Replacements in a minibinder against a Clostridium DUF1540 domain-containing protein

The target is a DUF1540 domain-containing protein from Clostridium.

Target sequence: MTTLRCGVTDCNHNKQNCCCNIEITVGGQEAEIPSDTRCKNFDYKYEALSSDIRDINPNLYINCCVDKCIYNKAQMCTAKEIEVGNNLKSYESDTQCNTFVER

Starting binder sequence: DAKALLKFLDEMQEKVLQKLQQRYQKQQAQLQQAAQNSGYYAKNPKAYERAKQRQKRNYYRRVRRIQRRFRQKKRRVRRQARRKRHQ

Backbone model:
């Protein structure tokens, strides 16, 4: 299990800089820098009025497709803590894993 | 080695599924409590039944998705092990 801090406040799953999901997937299989990565579970908060019972999950399971990351073990993240933030450099994604470290 | 990675994946799958089940049980209890405390569900018993069925469908859909994802991870581990053995 990995502690997640998520600064992507316009994501429907974001609550108090945490994620309400029990798991997420980090994409960007050929990523060589953090801005090449993304959260595949990003869901833009259009008109989401939360009426369901969604607990904050500061610790969750991270599936990871990023083969070059030192924390990737069999497509699971083994880092103790990760940070997901806004991606200001990609035309294709609003998110990135800021904890990515190429081996 | 491949055996160690496959064991790791089996253990992780079990833990993920257990966490999902615990969330589902909590959601069921919270819905039941809301039904006891809210006049809305007392006035709309079919709405309560629909909400229960939605939670159930969502839970089993997530279980199947997790199982499928871990099968794919294990296939990749096995494929890579075969390549190393022939290289």
């Amino acid at each position: 299990m990995t502690t997640l801090r998520c600064g992507v406040t316009d994501c429907n799953h974001n609550k108090q800089n945490c994620c309400c999901n029990i798991e997420i997937t980090v994409g960007g299989q050929e990523a060589e820098i953090p801005s090449d990565t993304r959260c595949k579970n990003f869901d833009y908060k259009y008109e989401a009025l939360s009426s369901d019972i969604r607990d904050i999950n500061p610790n969750l399971y991270i599936n990871c497709c990023v083969d070059k990351c030192i924390y990737n073990k069999a497509q699971m993240c083994t880092a103790k803590e990760i940070e997901v933030g806004n991606n200001l450099k990609s035309y294709e994604s609003d998110t990135q894993c800021n904890t990515f470290v190429e081996r | 080695d491949a055996k160690a990675l496959l064991k790791f994946l089996d253990e992780m799958q079990e833990k993920v599924l257990q966490k999902l089940q615990q969330r589902y049980q909590k959601q069921q209890a919270q819905l039941q409590q809301a039904a006891q405390n809210s006049g809305y569900y007392a006035k709309n018993p079919k709405a309560y039944e629909r909400a229960k069925q939605r939670q159930k469908r969502n839970y089993y859909r997530r279980v199947r998705r997790i199982q499928r994802r871990f099968r794919q991870k294990k296939r990749r581990v096995r494929r890579q092990a075969r390549r190393k053995r022939h290289q």

All structures and outcomes described here are model predictions, and none is an experimental measurement.

The first mutant is p.Leu20Ile + p.Phe70Ala. In the starting binder, Leu20 of helix 1 rests on target Ile22, and Phe70 of helix 3 on target Met76. With both swapped in, the binder is predicted to end up far weaker. The model cannot place it reliably on the target. Losing the aromatic ring and adding a β-branched side chain could each disturb packing, but their effects are not separated. The starting design remains the current lead.

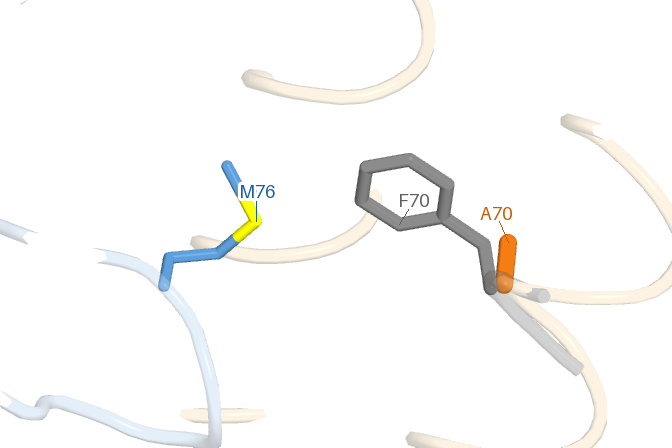
p.Phe70Ala laid onto the starting pose near target Met76, with the old side chain gray, the new one orange and target residues blue. In every panel, a dashed line is a polar contact in that particular model; the discussion ignores those that don't recur across predictions.

Next, p.Leu20Tyr alone changes the binder's leucine over target Ile22. Predicted binding improves. Tyr20 keeps that contact, extends to target Glu23 and hydrogen-bonds to it. Several other contacts lapse, including the hydrogen bond from binder Arg23 to the backbone of target Cys20. Tyrosine probably suits this spot because its ring covers a hydrophobic side chain while its hydroxyl reaches the acidic neighbor. This mutant becomes the current lead.

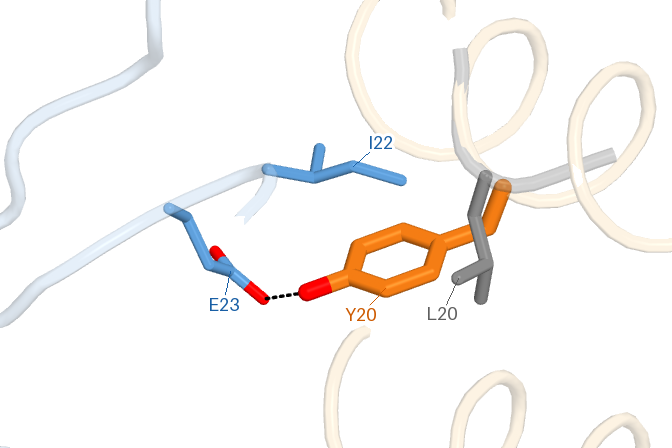
p.Leu20Tyr with target Ile22 and Glu23.

The replacement p.Met12Gln alters a helix 1 methionine that lies against target Tyr61. This form is predicted to perform worse than the current lead. Gln12 only grazes target Met1, Tyr61 and Met76. Although similar in length to methionine, glutamine ends in a polar amide, which is likely a poor match for these largely nonpolar surfaces. Met12 stays.

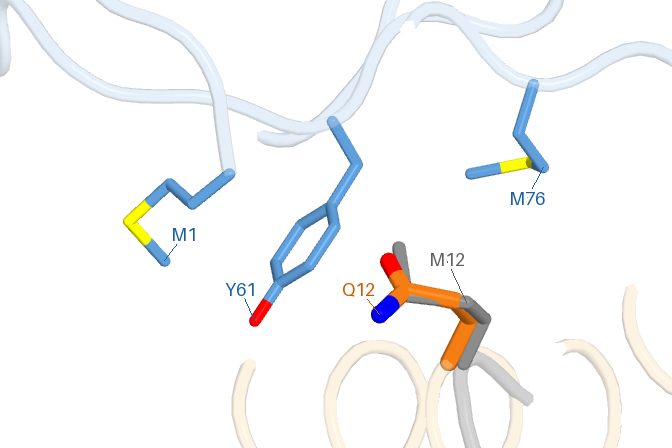
p.Met12Gln with target Met1, Tyr61 and Met76.

One helical turn along, binder Val16 also contacts target Tyr61. The computed annotation for p.Val16Tyr is strongly affinity-reducing. No dependable pose emerges, so the new contacts are unknown. A plausible explanation is that a broad, rigid ring does not fit the space valine occupies. The replacement is dropped.

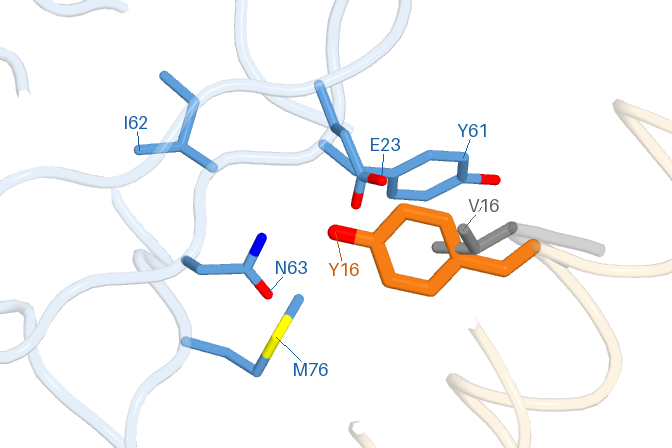
p.Val16Tyr with target Glu23, Tyr61, Ile62, Asn63 and Met76.

The mutant p.Phe70Leu changes only the helix 3 ring that meets target Met76. The swap leaves a much weaker predicted binder. Leu70 makes no lasting contact with the target, and binder Lys73 also loses Met76, although binder Arg69 regains a contact with target Asn63. Hydrophobicity alone appears insufficient, and the larger ring may help organize this part of the interface. Phe70 is kept.

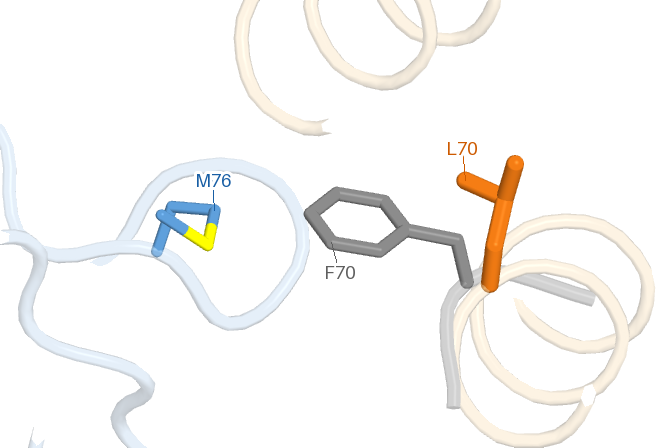
p.Phe70Leu with target Met76.

In p.Met12Leu + p.Tyr20Trp, the binder exchanges the methionine on target Tyr61 and the tyrosine spanning target Ile22 and Glu23. Modelled binding worsens. Leu12 touches both Tyr61 and Met76 of the target, while Trp20 covers Ile22 and hydrogen-bonds to Glu23 but no longer packs against it. Binder Phe70 loses Met76, and binder Arg23 and Arg69 recover earlier contacts. With such mixed changes, the decline cannot be assigned to either replacement, and neither is retained.

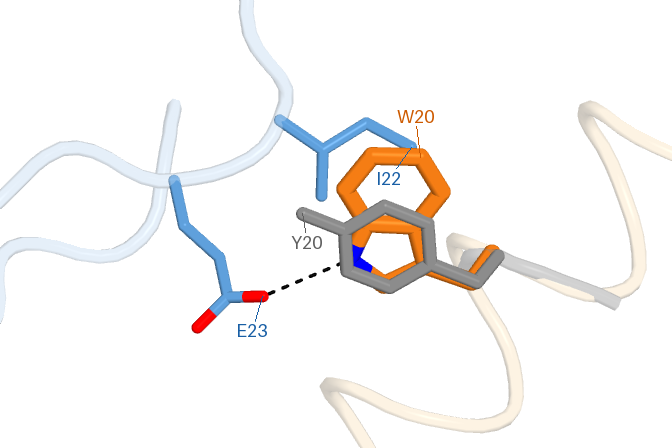
p.Tyr20Trp with target Ile22 and Glu23.

Binder Lys19, in helix 1, lies against target Met1 and Ile22 in the current lead. The p.Lys19Val form is expected to bind less well. Val19 retains only the Ile22 contact. The shorter reach may matter, as may valine's β-branching, which is generally unfavorable in a helix. The current lead is unchanged.

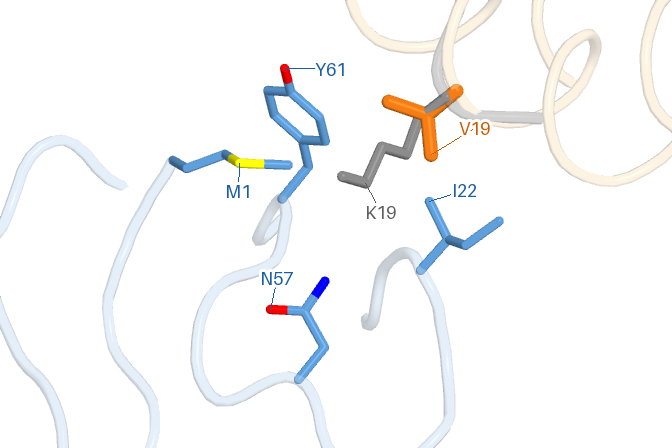
p.Lys19Val with target Met1, Ile22, Asn57 and Tyr61.

The mutant p.Gln21Leu + p.His86Asn alters binder residues in helices 1 and 3 that have no stable contact with the target. Its predicted annotation is affinity-neutral. Neither new side chain engages the target, which probably explains the similar result, and the loss of packing between binder Lys73 and target Gln75 has no evident cost. The pair is not carried forward.

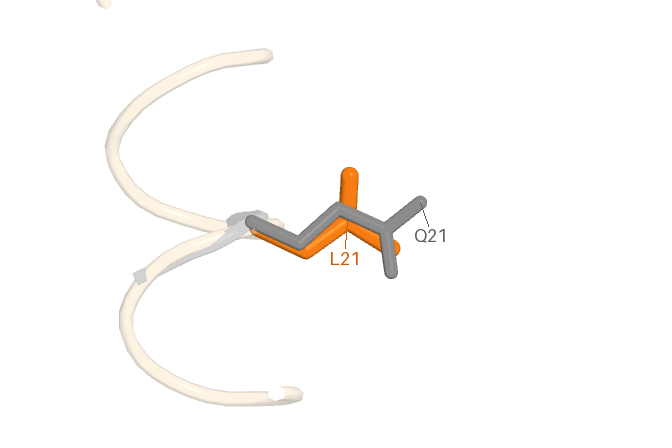
p.Gln21Leu, with no target residue close enough to be drawn.

In p.Ala4Asp + p.Lys19Ala, a helix 1 alanine with no regular target contact changes along with the lysine on target Met1 and Ile22. These swaps give a stronger predicted binder. Asp4 forms no persistent contact, and Ala19 touches only Ile22, as valine did, so the contacts do not explain the gain. Alanine favors helices, and aspartate near a helix's N-terminus can stabilize it, but neither replacement is tested alone. Both enter the current lead.

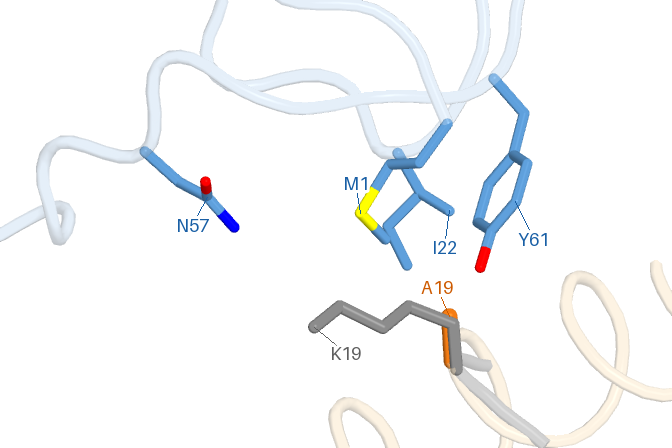
p.Lys19Ala with target Met1, Ile22, Asn57 and Tyr61.

The mutant p.Leu9Phe + p.Ala19Leu enlarges two helix 1 residues, which contact target Ala74 and Ile22, respectively. Computed binding deteriorates sharply. The model finds no convincing arrangement of the complex. Added bulk at either site could keep the helix from seating, though the responsible replacement is not identified. Leu9 and Ala19 remain.

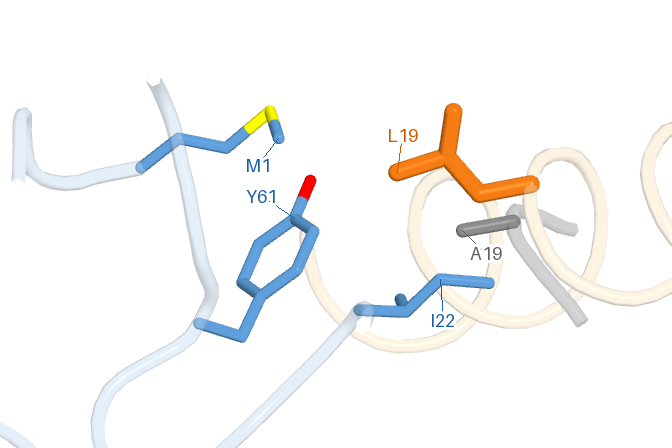
p.Ala19Leu with target Met1, Ile22 and Tyr61.

Next is p.Phe8His + p.Arg23Gln, again in helix 1. Binder Phe8 sits against target Lys73 and Met76, and binder Arg23 against target Ile22. This form is predicted to perform far worse than the current lead. His8 merely brushes Met76, whereas Gln23 preserves the Ile22 contact and binder Arg69 picks up target Asn63. The smaller, more polar ring at position 8 is the likelier cause, but removal of the arginine's charge may contribute. Both replacements are discarded.

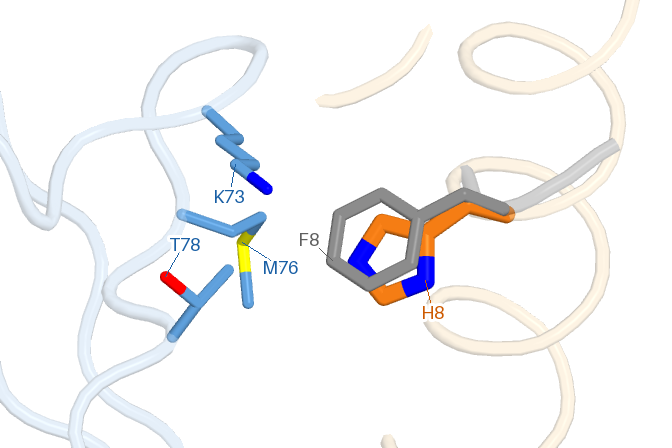
p.Phe8His with target Lys73, Met76 and Thr78.

The mutant p.Leu5Glu + p.Val16Trp replaces the binder's leucine on target Lys73 and its valine on target Tyr61. The model classes the pair as strongly affinity-reducing. It yields no trustworthy pose. The result resembles that for tyrosine at position 16, suggesting again that a large ring is hard to accommodate, while the effect of Glu5 remains unknown. The current lead stands.

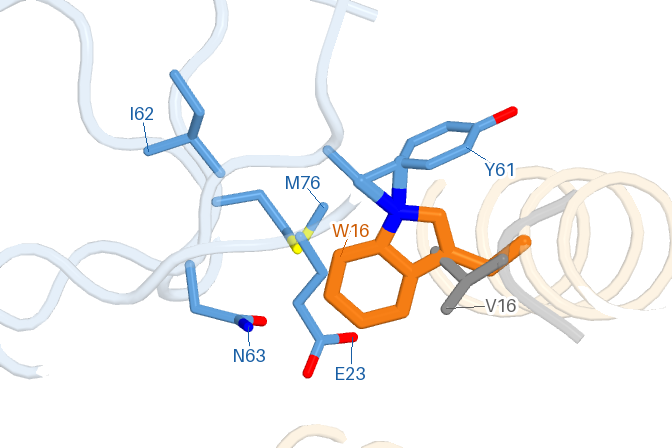
p.Val16Trp with target Glu23, Tyr61, Ile62, Asn63 and Met76.

In p.Phe8Ile + p.Lys73Arg, the binder's ring on target Lys73 and Met76 changes together with its own Lys73. That helix 3 lysine hydrogen-bonds to target Asn63 and the Gln75 backbone, and lies against Gln75 and Met76. The swaps are predicted to leave a far weaker binder. Arg73 keeps the hydrogen bonds but loses Met76, which Ile8 scarcely reaches. Binder Leu9 gains Met76, but Phe70 loses it, Leu5 leaves target Lys73, and the salt bridge from binder Arg76 to target Asp67 breaks. Disrupted packing around Met76 is a reasonable explanation, though it cannot be traced to one replacement. Neither is adopted.

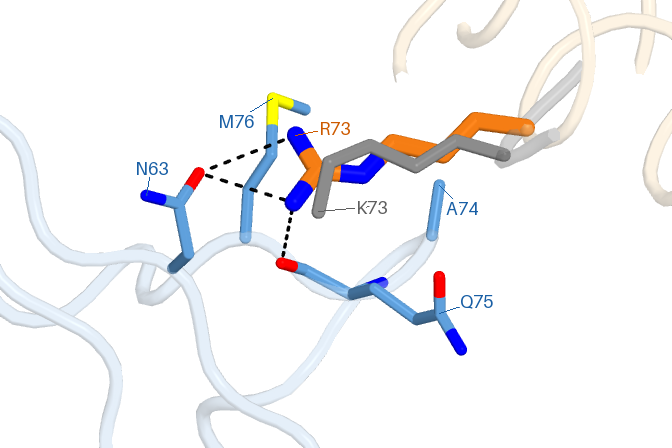
p.Lys73Arg with target Asn63, Ala74, Gln75 and Met76.

The replacement p.Tyr20Ala removes the binder ring that covers target Ile22 and Glu23, along with its hydrogen bond to Glu23. Predicted binding declines. Ala20 makes only marginal contact with Ile22. Binder Arg62 forms a salt bridge with Glu23, and binder Arg23 and Gln30 reach the target's Cys20 backbone and Ile53, respectively, but these gains apparently do not compensate. The result supports a direct contribution from Tyr20, which is retained.

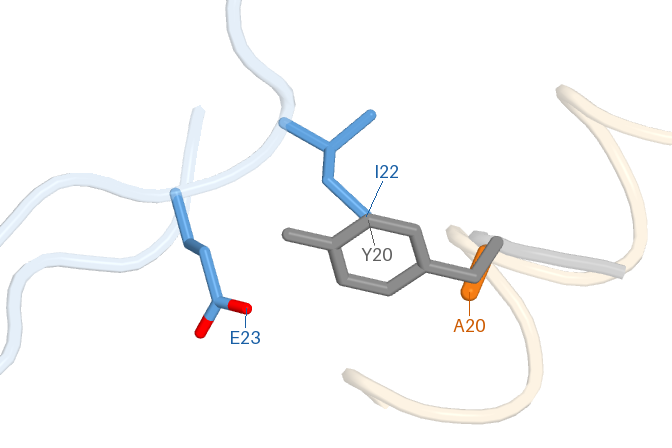
p.Tyr20Ala with target Ile22 and Glu23.

The mutant p.Met12Gln + p.Val16Met changes two binder residues on target Tyr61, of which Met12 now also touches target Met76. It is expected to perform worse than the current lead. Gln12 again only skims target Met1, Tyr61 and Met76, while Met16 contacts target Glu23 and Tyr61. Because glutamine was unfavorable alone, it probably accounts for the decline here. The pair is set aside.

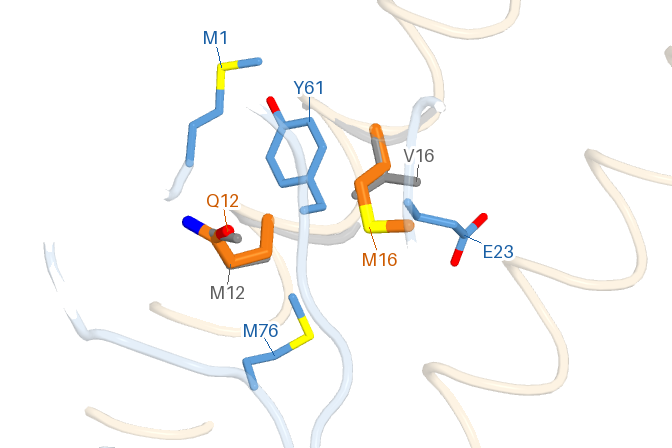
p.Met12Gln + p.Val16Met with target Met1, Glu23, Tyr61 and Met76.

In p.Leu5Asp + p.Lys15Gly, helix 1 loses the leucine against target Lys73 and a lysine against target Tyr61. The computed annotation is affinity-enhancing. Asp5 contacts target Ala74, and Gly15 has little contact with Tyr61. Elsewhere, binder Asp4 now forms a salt bridge with target Lys73, and binder Phe8 extends to target Thr78. The helix may seat slightly differently, bringing its acidic end toward the target lysine, but the individual contributions are unresolved. This mutant becomes the current lead.

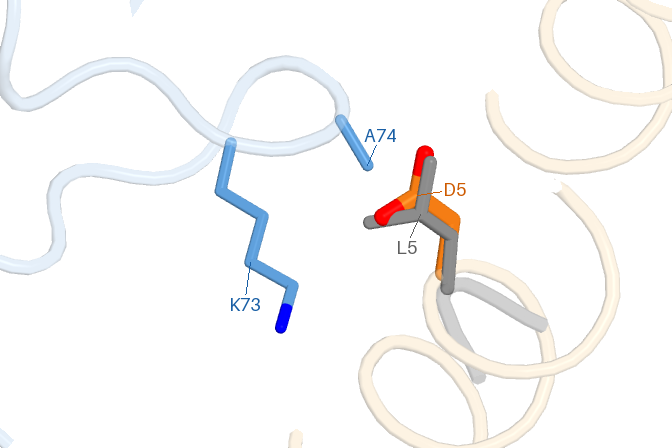
p.Leu5Asp with target Lys73 and Ala74.

The replacement p.Lys46Ala concerns a helix 3 lysine with no sustained target contact. After the swap, the binder is predicted to bind much like the current lead. Ala46 likewise stays clear of the target, consistent with a position outside the interface. The replacement is not kept.

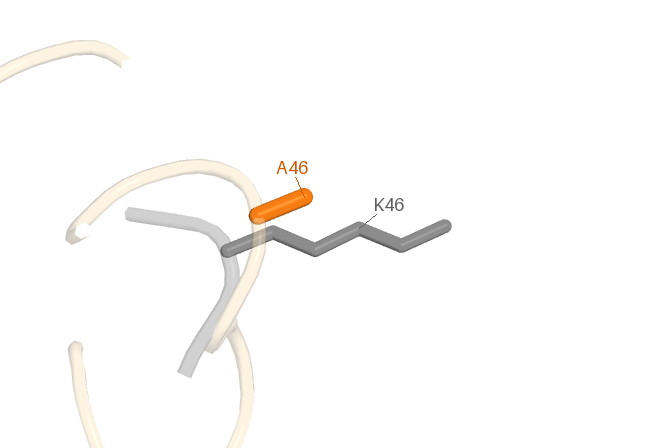
p.Lys46Ala, with no target residue within drawing range.

Tested alone, p.Val16Met lengthens the binder side chain at position 16, which rests on target Tyr61. Modelled binding holds. Met16 reaches target Glu23 as well as Tyr61, and the backbone of binder Gly15 hydrogen-bonds to Tyr61, while binder Phe70 loses target Met76. These changes may offset one another. A flexible chain appears to fit where aromatic rings did not, and its neutrality further implicates Gln12 in the earlier pairing. Val16 stays in the current lead.

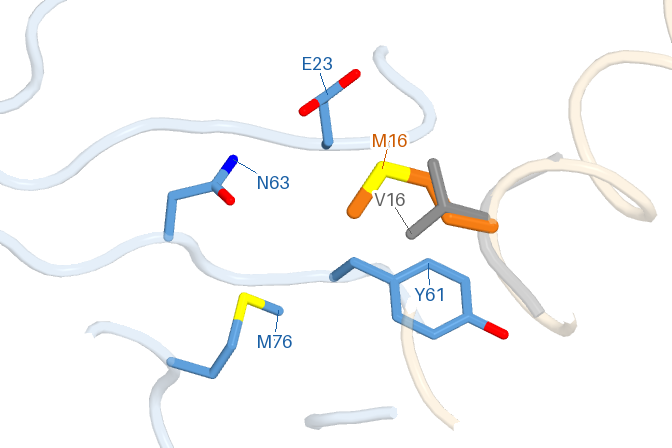
p.Val16Met with target Glu23, Tyr61, Asn63 and Met76.

The mutant p.Val16Met + p.Gln72Arg changes the same valine on target Tyr61 and a helix 3 glutamine that does not consistently touch the target. Its predicted performance is on a par with the current lead. The contact changes match those of methionine alone, and Arg72 finds no stable partner on the target, so the added charge seems to contribute little. Neither replacement is carried forward.

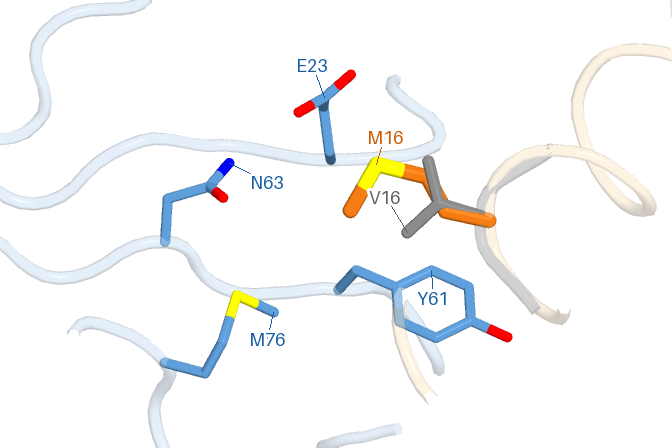
p.Val16Met from the double mutant, with target Glu23, Tyr61, Asn63 and Met76.

The best design overall is p.Ala4Asp + p.Leu5Asp + p.Lys15Gly + p.Lys19Ala + p.Leu20Tyr. It is predicted to bind far better than the starting design, and its interface is modelled with confidence.

Final binder sequence: DAKDDLKFLDEMQEGVLQAYQQRYQKQQAQLQQAAQNSGYYAKNPKAYERAKQRQKRNYYRRVRRIQRRFRQKKRRVRRQARRKRHQ

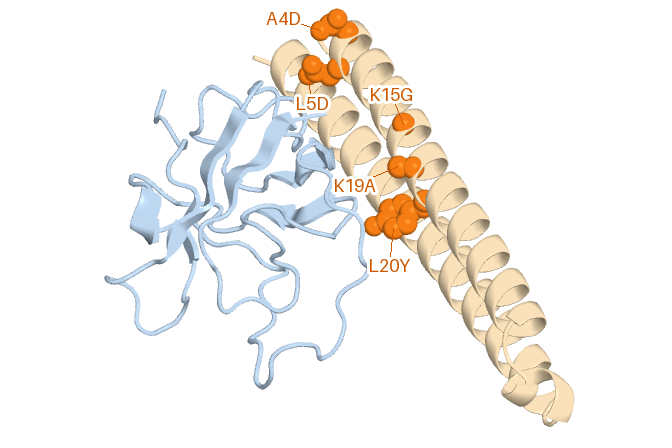
The final complex, with the target pale blue, the binder pale orange and side chains that differ from the start as orange spheres.

The predictions favor a binder that covers target Tyr61, Met76 and Ile22 with closely fitted, largely nonpolar side chains. Around Met76, they prefer phenylalanine at binder position 70 and, on evidence from paired replacements, at position 8. Tyr61 is best served by methionine at position 12 and valine or methionine at 16. Tyrosine at position 20 has the clearest individual benefit, probably because it both covers Ile22 and hydrogen-bonds to target Glu23. The favored design also keeps Leu9 on target Ala74 and small residues at positions 15 and 19.

Charged and polar contacts surround this core. Binder Asp4 pairs with target Lys73, Lys26 with target Asp55, Arg69 with target Glu23 and Arg76 with target Asp67, while binder Lys73 hydrogen-bonds to target Asn63 and the Gln75 backbone. None of these is tested in isolation. The predictions argue against large aromatic rings at binder position 16, glutamine at 12, valine at 19, alanine at 20 and smaller side chains at 8 or 70. Changes at positions 21, 46, 72 and 86, which make no steady target contact, bring no predicted gain.